The target is ribonuclease VapC from Candidatus Uhrbacteria.

Target sequence: MTYLLDTDVVIDHLRKRQRLHDEVIATGCGISMLSWGELAYGAQKSSFPETSMAVVDDFLRENGVALVELSREIMRAYAHERARLEKKGEGLDQFDLLIAATALAHSLILVTRNTKHFSRIEGLRLAGE

Starting minibinder sequence: SVSKKELKQIKKDLAPVRDKYGADSNLYDALLNVLIEVKSKKVKEAVKKAVKENIDDSEKIKEKVAIILMEAGDTELLPIVLFANQ

Modelled complex:
Amino acid sequence: MTYLLDTDVVIDHLRKRQRLHDEVIATGCGISMLSWGELAYGAQKSSFPETSMAVVDDFLRENGVALVELSREIMRAYAHERARLEKKGEGLDQFDLLIAATALAHSLILVTRNTKHFSRIEGLRLAGE
Amino acid sequence: SVSKKELKQIKKDLAPVRDKYGADSNLYDALLNVLIEVKSKKVKEAVKKAVKENIDDSEKIKEKVAIILMEAGDTELLPIVLFANQ
Repeated sequence: MTYLLDTDVVIDHLRKRQRLHDEVIATGCGISMLSWGELAYGAQKSSFPETSMAVVDDFLRENGVALVELSREIMRAYAHERARLEKKGEGLDQFDLLIAATALAHSLILVTRNTKHFSRIEGLRLAGE
Repeated sequence: SVSKKELKQIKKDLAPVRDKYGADSNLYDALLNVLIEVKSKKVKEAVKKAVKENIDDSEKIKEKVAIILMEAGDTELLPIVLFANQ
């Protein structure tokens, strides 16, 4: 597994705004539990929640997308980056910090539409897929 | 994919959506993509009718369009509408 997909990249793919690059899928990718939670929330808000959940599940299965569980290592990275950025007055949203911490703990490249936003995270590798 | 002329006509048909909800709204974007991707003329006309009849209720539009796509067997297009709030 090389890539961690941010929520926005998955949504863009599902809505046919911008498809995931074939190389990203073929090399191996995952989503954080945070992104899964955001996708599940979107599905629950839809007019057809069960169908929408099936869409998410089919996407993960059909593309071999791994679901990355939370861990103490992820939470340590999260705590470290949160404290560092707050000391500098540059805080990020908690969900974004946890997504970035997942990528850091697993040495993954974060694929996001919002590379400027995440560039504040020290040591985080970014792709704007 | 659609011709430049077809795209212009789709945007014209969706002008009431753009004017009411905004050119950058999730609803306008979703409907534009549905009409671009749908191949059946009958399905396109059903979508346009659902939009016109329900212009004041964005959630009803999305619900009706999802039903139209499901009945037509265009299941690969469903996520465009189902995730239009994100």

All structures and outcomes described here are predictions from a structural model, plausible but not checked by experiment.

The first design makes the mutations E37K+E63Y in the starting binder, where Glu37 rests against target Lys16 and Glu63 against target Ser47 and Phe48. It scores below this parent. Both new side chains keep the same partners, and binder Asn33 gains a hydrogen bond to the backbone of target Arg15. The contacts do not explain the drop, though putting a lysine beside Lys16 may bring charge repulsion.

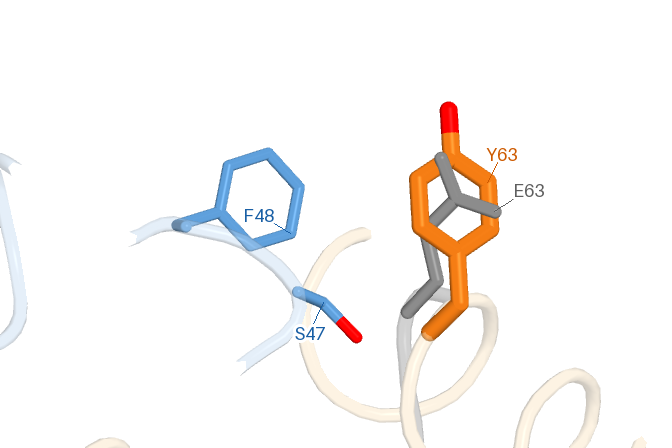
E63Y beside target Ser47 and Phe48, with the old side chain in gray, the new one in orange and target residues in blue. In every panel, a dashed line is a polar contact in that particular model; the description keeps to bonds found in a majority of the models.

S58E+I67T changes the binder's fourth helix, where Ser58 has no lasting contact with the target and Ile67 lies against target Phe48. Predicted affinity is higher, and this design becomes the parent. Glu58 makes no stable contact either, Thr67 only grazes Phe48, and binder Asn85 gains a hydrogen bond to the backbone of target Gly42. That bond may help, but neither mutation can be credited alone.

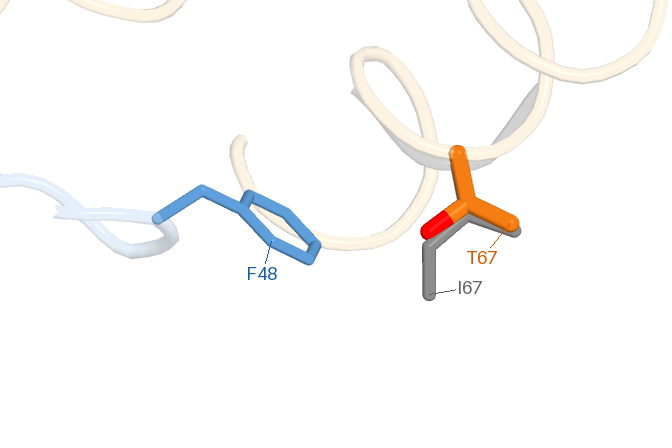
I67T beside target Phe48.

In E63D+I80Y, the replaced residues are Glu63, next to target Ser47 and Phe48, and Ile80, which meets target Arg15 and Lys16 from the binder's fifth helix. The design scores far below the parent. It cannot be placed reliably on the target, so its contacts are unknown. A tyrosine ring may be too bulky for the space that isoleucine occupies.

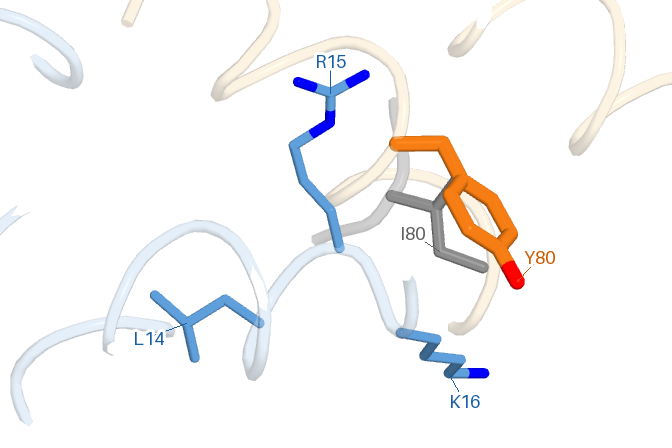
I80Y with target Leu14, Arg15 and Lys16.

K62Y+A84S alters two light contacts: Lys62 in the fourth helix brushes target Ser47, and Ala84 in the binder's tail brushes target Arg15. Predicted affinity is much lower. Tyr62 has no persistent partner, and Ser84 still only skims Arg15. Elsewhere, binder Asn26 loses its backbone hydrogen bond to Arg15, and binder Asp29 loses its packing and salt bridge with target Arg17. The cost may therefore be indirect, through a loosening of the binder's second helix.

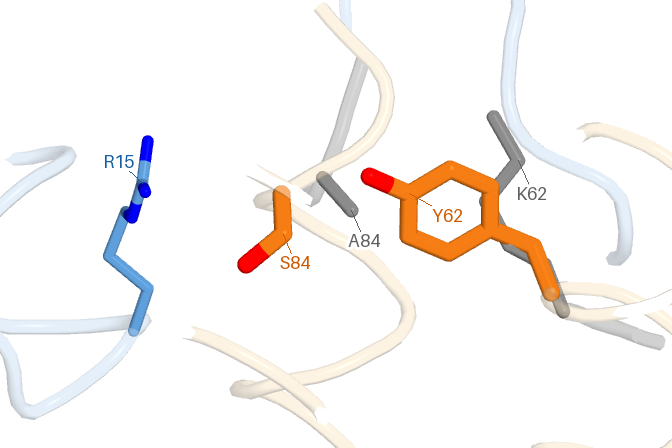
K62Y+A84S, shown with target Arg15.

The next design is D29M+F83V. Asp29, in the second helix, forms salt bridges with target Arg15 and Arg17, while Phe83, in the fifth, sits among target Ile11, Leu14, Arg15, Ala43, Ser52, Val55 and Val56. The pair scores far below the parent. Met29 holds no regular contact, and Val83 reaches only Ile11, Leu14 and Arg15. Binder Asn26 also lets go of Arg15. New backbone hydrogen bonds from binder Ile80 and Val83 to Arg15 apparently cannot make up for lost charge pairing and an underfilled pocket.

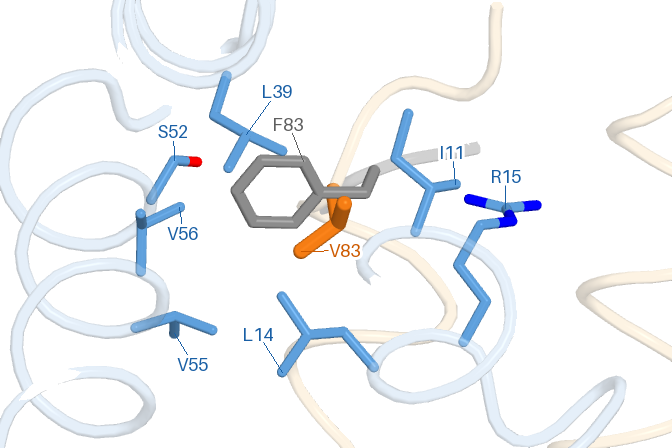
F83V among target Ile11, Leu14, Arg15, Leu39, Ser52, Val55 and Val56.

E59A+E63S replaces two glutamates of the fourth helix, Glu59 at the fringe of target Ser47 and Glu63 against both Ser47 and Phe48. The result is a lower predicted affinity. Ala59 remains marginal, Ser63 only just reaches the two target residues, and binder Leu82 loses contact with target Thr51. Serine is probably too short to cover this target loop as glutamate does.

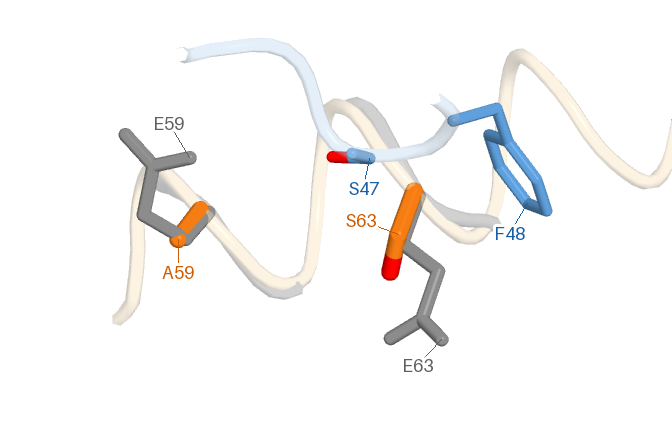
E59A+E63S near target Ser47 and Phe48.

A66L+F83W enlarges both Ala66, which faces target Phe48 from the fourth helix, and Phe83, in the pocket lined by target Leu14, Val55 and Val56. This design scores far below the parent, and no dependable binding arrangement emerges. Both positions stay hydrophobic, so crowding at one or both is a reasonable guess.

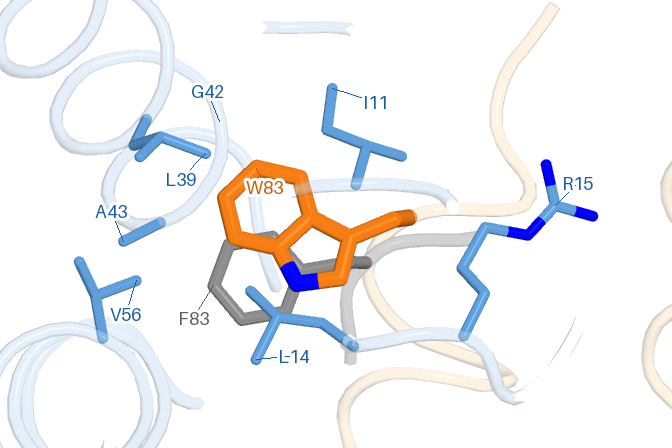
F83W with target Ile11, Leu14, Arg15, Leu39, Gly42, Ala43 and Val56.

With D29K+P79Q, the changes fall on Asp29, the partner of target Arg15 and Arg17, and on Pro79, which rests on target Leu14 and Val55 from the fifth helix. Predicted affinity is far lower than the parent's. Lys29 puts a positive charge close to Arg17. Gln79 keeps proline's neighbors and hydrogen-bonds to the Leu14 backbone, while a backbone hydrogen bond to Arg15 is lost at binder Asn26 and gained at binder Ala84. Trading salt bridges for repulsion is a likely cost, although Gln79 may contribute.

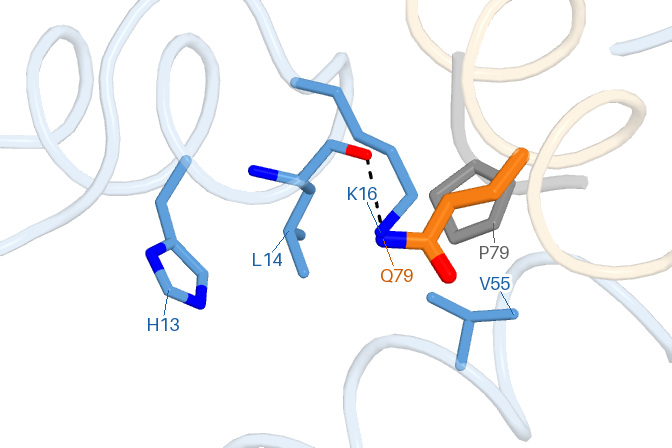
P79Q with target His13, Leu14, Lys16 and Val55.

L82Q+F83D changes adjacent residues of the fifth helix. Leu82 lies across target Phe48, Thr51 and Ser52, and Phe83 fills the neighboring pocket. The design scores far below the parent, and its position on the target is uncertain. Polar side chains probably suit this largely nonpolar surface poorly, especially aspartate, whose charge is costly to take out of water.

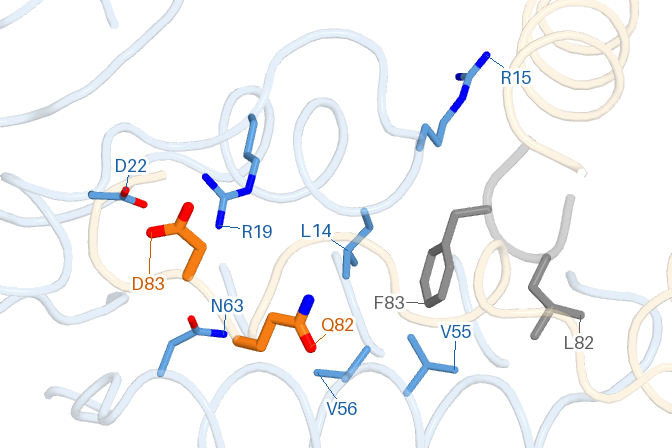
L82Q+F83D laid onto the parent's pose, with target Leu14, Arg15, Arg19, Asp22, Val55, Val56 and Asn63.

E63V+F83N exchanges Glu63, on the target's Ser47 and Phe48, together with Phe83, in the pocket around target Leu14 and Val55. Predicted affinity is much lower, and the modelled complex is too uncertain to give contacts. Asparagine is neutral, which suggests that avoiding a charge is not enough and that the pocket favors the size and nonpolar face of phenylalanine. Val63 may add to the loss.

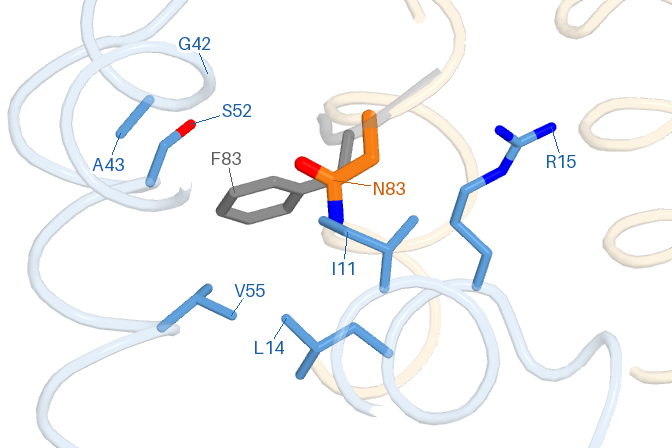
F83N laid onto the parent's pose, with target Ile11, Leu14, Arg15, Gly42, Ala43, Ser52 and Val55.

In N26I+E63G, one mutation replaces Asn26 of the second helix, which lies against target Arg15 and hydrogen-bonds to it through both side chain and backbone. The other replaces Glu63, beside target Ser47 and Phe48. The design scores below the parent. Ile26 hardly reaches Arg15, and packing is lost at target Ile11, Lys16 and Thr51. New backbone hydrogen bonds, from binder Gly63 to Ser47 and from binder Ile80 to Arg15, seem not to compensate fully.

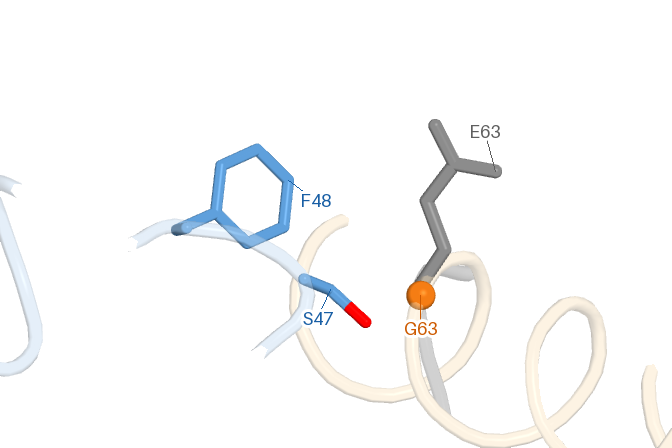
E63G beside target Ser47 and Phe48.

I80S+N85G involves Ile80, which leans on target Arg15 and Lys16, and the tail residue Asn85, which hydrogen-bonds to the backbone of target Gly42. Predicted affinity comes out far lower. Ser80 bonds to the Arg15 backbone but leaves Lys16, as do binder Glu37 and Leu77. Gly85 merely grazes target Lys45, and binder Phe83 loses target Ala43. The lost packing around Lys16 plausibly outweighs the new polar contact.

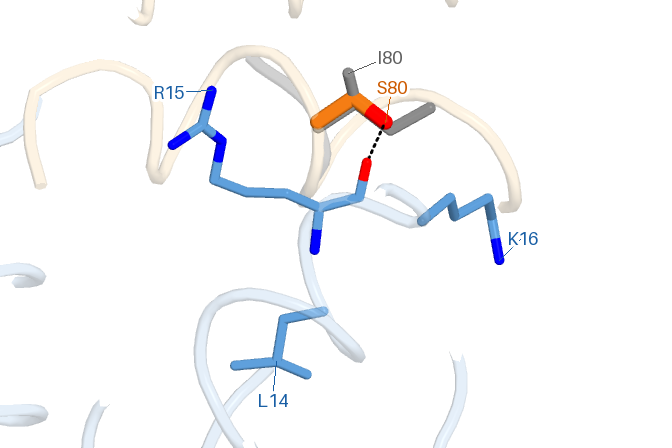
I80S with target Leu14, Arg15 and Lys16.

E63K+I80L reverses the charge of Glu63, next to target Ser47 and Phe48, and swaps Ile80, next to target Arg15 and Lys16, for its isomer. It scores far below the parent. Both new residues keep those neighbors, but binder Phe83 loses target Leu14 and binder Asn85 loses its bond to target Gly42. Leucine branches farther from the backbone than isoleucine and may seat the helix differently, though its effect cannot be separated from that of Lys63.

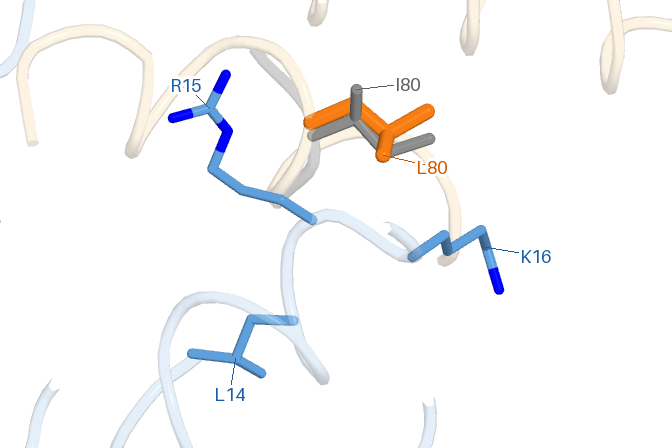
I80L with target Leu14, Arg15 and Lys16.

L77A+I80V shortens two side chains of the fifth helix: Leu77, which touches target Lys16, and Ile80, which touches both Arg15 and Lys16. Predicted affinity is much higher, and the design becomes the parent, with S58E+I67T retained. Ala77 has no lasting target contact, Val80 keeps both partners, and binder Asn33 now lies against Lys16. Binder Phe83 gives up target Ile11 and Arg15, and the bond from binder Asn85 to target Gly42 disappears. Less bulk, with a β-branched residue still at position 80, may let the binder settle better around Lys16, but the share of each mutation is unknown.

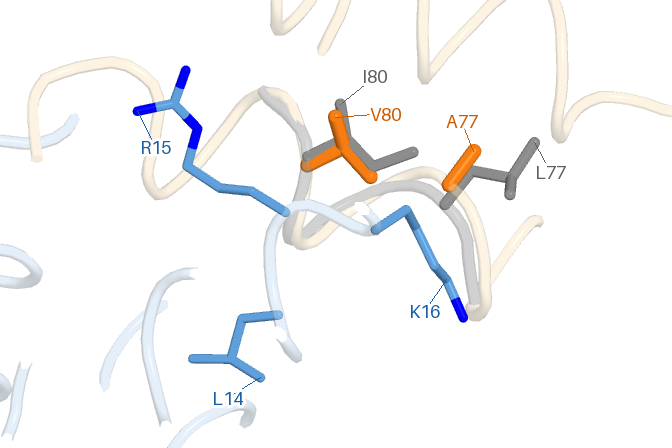
L77A+I80V with target Leu14, Arg15 and Lys16.

On this parent, E37H+A66L replaces Glu37, which meets target Lys16 from the second helix, and Ala66, which meets target Phe48. The design scores far below the parent and has no trustworthy placement. Both designs containing Leu66 behave this way, hinting at little spare room beside Phe48, although each carries a second mutation.

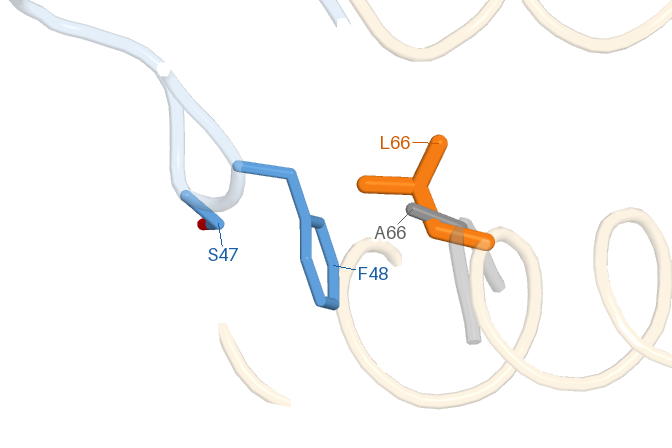
A66L beside target Ser47 and Phe48.

E37M+A66I puts different residues at the same sites, where Glu37 contacts target Lys16 and Ala66 contacts target Phe48. Its predicted affinity is far lower. Met37 and Ile66 keep these partners, and binder Phe83 regains target Arg15. However, binder Asn33 loses both Lys16 and a hydrogen bond to the Arg15 backbone, and binder Asp29 no longer packs against target Arg17. Extra bulk at position 66 may shift the binder, and the acid near Lys16 may also be missed.

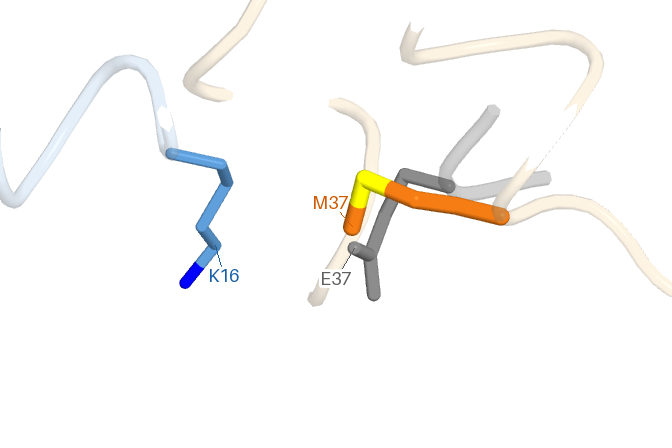
E37M beside target Lys16.

N26W+P79I changes Asn26, whose backbone hydrogen-bonds to target Arg15, and Pro79, which sits on target Leu14 and Val55. The combination scores far below the parent. Ile79 keeps proline's contacts, but Trp26 finds no stable partner. Arg15 also loses its salt bridge with binder Asp29 and its backbone bond with binder Asn33, and binder Glu63 leaves target Phe48. Disruption around Arg15 probably outweighs a new hydrogen bond from binder Gln86 to the backbone of target Gly42.

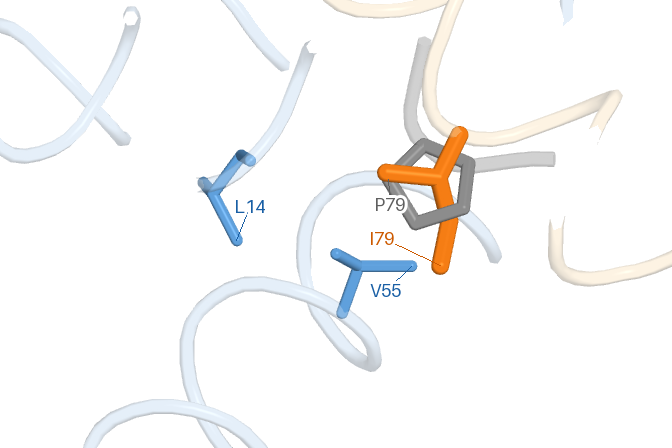
P79I with target Leu14 and Val55.

N26D+V80P alters two neighbors of target Arg15: Asn26, with its backbone hydrogen bond, and Val80, which also touches target Lys16. Predicted affinity is much lower. Asp26 forms a salt bridge with Arg15, Pro80 keeps valine's partners, and binder Phe83 trades target Ala43 for Arg15. These contacts do not account for so large a drop. A second proline directly after binder Pro79 could strain the fifth helix.

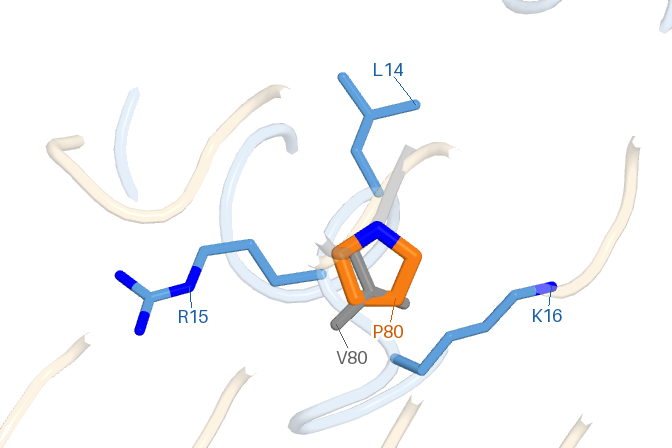
V80P with target Leu14, Arg15 and Lys16.

E63M+E76Y replaces Glu63, which in this parent rests on target Phe48, and the loop residue Glu76, which forms a salt bridge with target Lys16. The design scores far below the parent. Met63 touches target Ser47 and Phe48, while Tyr76 lies against Lys16 and hydrogen-bonds to target Arg19. Binder Asn33 loses Lys16, and binder Pro79 loses target Leu14. The neutral contacts may be a poor substitute for the salt bridge.

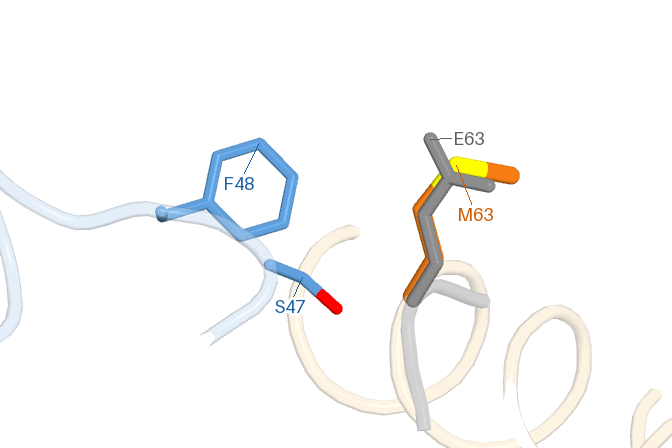
E63M beside target Ser47 and Phe48.

The best design overall carries S58E+I67T+L77A+I80V. It scores far above the starting binder, and its interface is predicted with confidence.

Final sequence: SVSKKELKQIKKDLAPVRDKYGADSNLYDALLNVLIEVKSKKVKEAVKKAVKENIDDEEKIKEKVATILMEAGDTEALPVVLFANQ

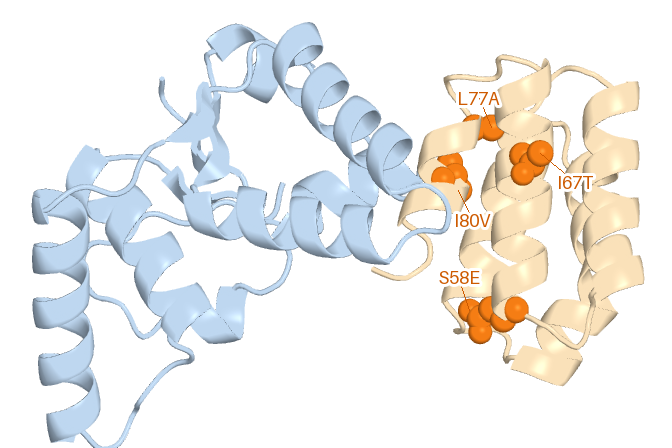
The whole final complex, with the target in pale blue, the binder in pale orange and the side chains that differ from the start as orange spheres.

The predictions favor a binder with a closely fitted nonpolar fifth helix, although all mutations come in pairs and preferences at single positions are inferred. Binder Phe83 fills the pocket formed by target Leu14, Ala43, Ser52, Val55 and Val56, flanked by binder Pro79 and Leu82. Designs with a smaller, larger or polar residue at 83 all score far lower. Position 80 appears to suit a compact, β-branched hydrophobic residue, with valine alongside Ala77 the best combination seen. Against target Phe48, the favored binder keeps a small Ala66 together with Glu63 and Met70, while its Gln86 reaches target Ile11, Glu38 and Gly42.

Around the target's basic Arg15, Lys16 and Arg17, the predictions favor acidic and hydrogen-bonding binder residues: Asp29 for the arginines, Glu37 and Glu76 for the lysine, and Asn26 and Asn33 for hydrogen bonds with Arg15. They argue against neutralizing or reversing these charges, adding bulk at positions 66 or 80, putting serine or proline at 80, and replacing Phe83.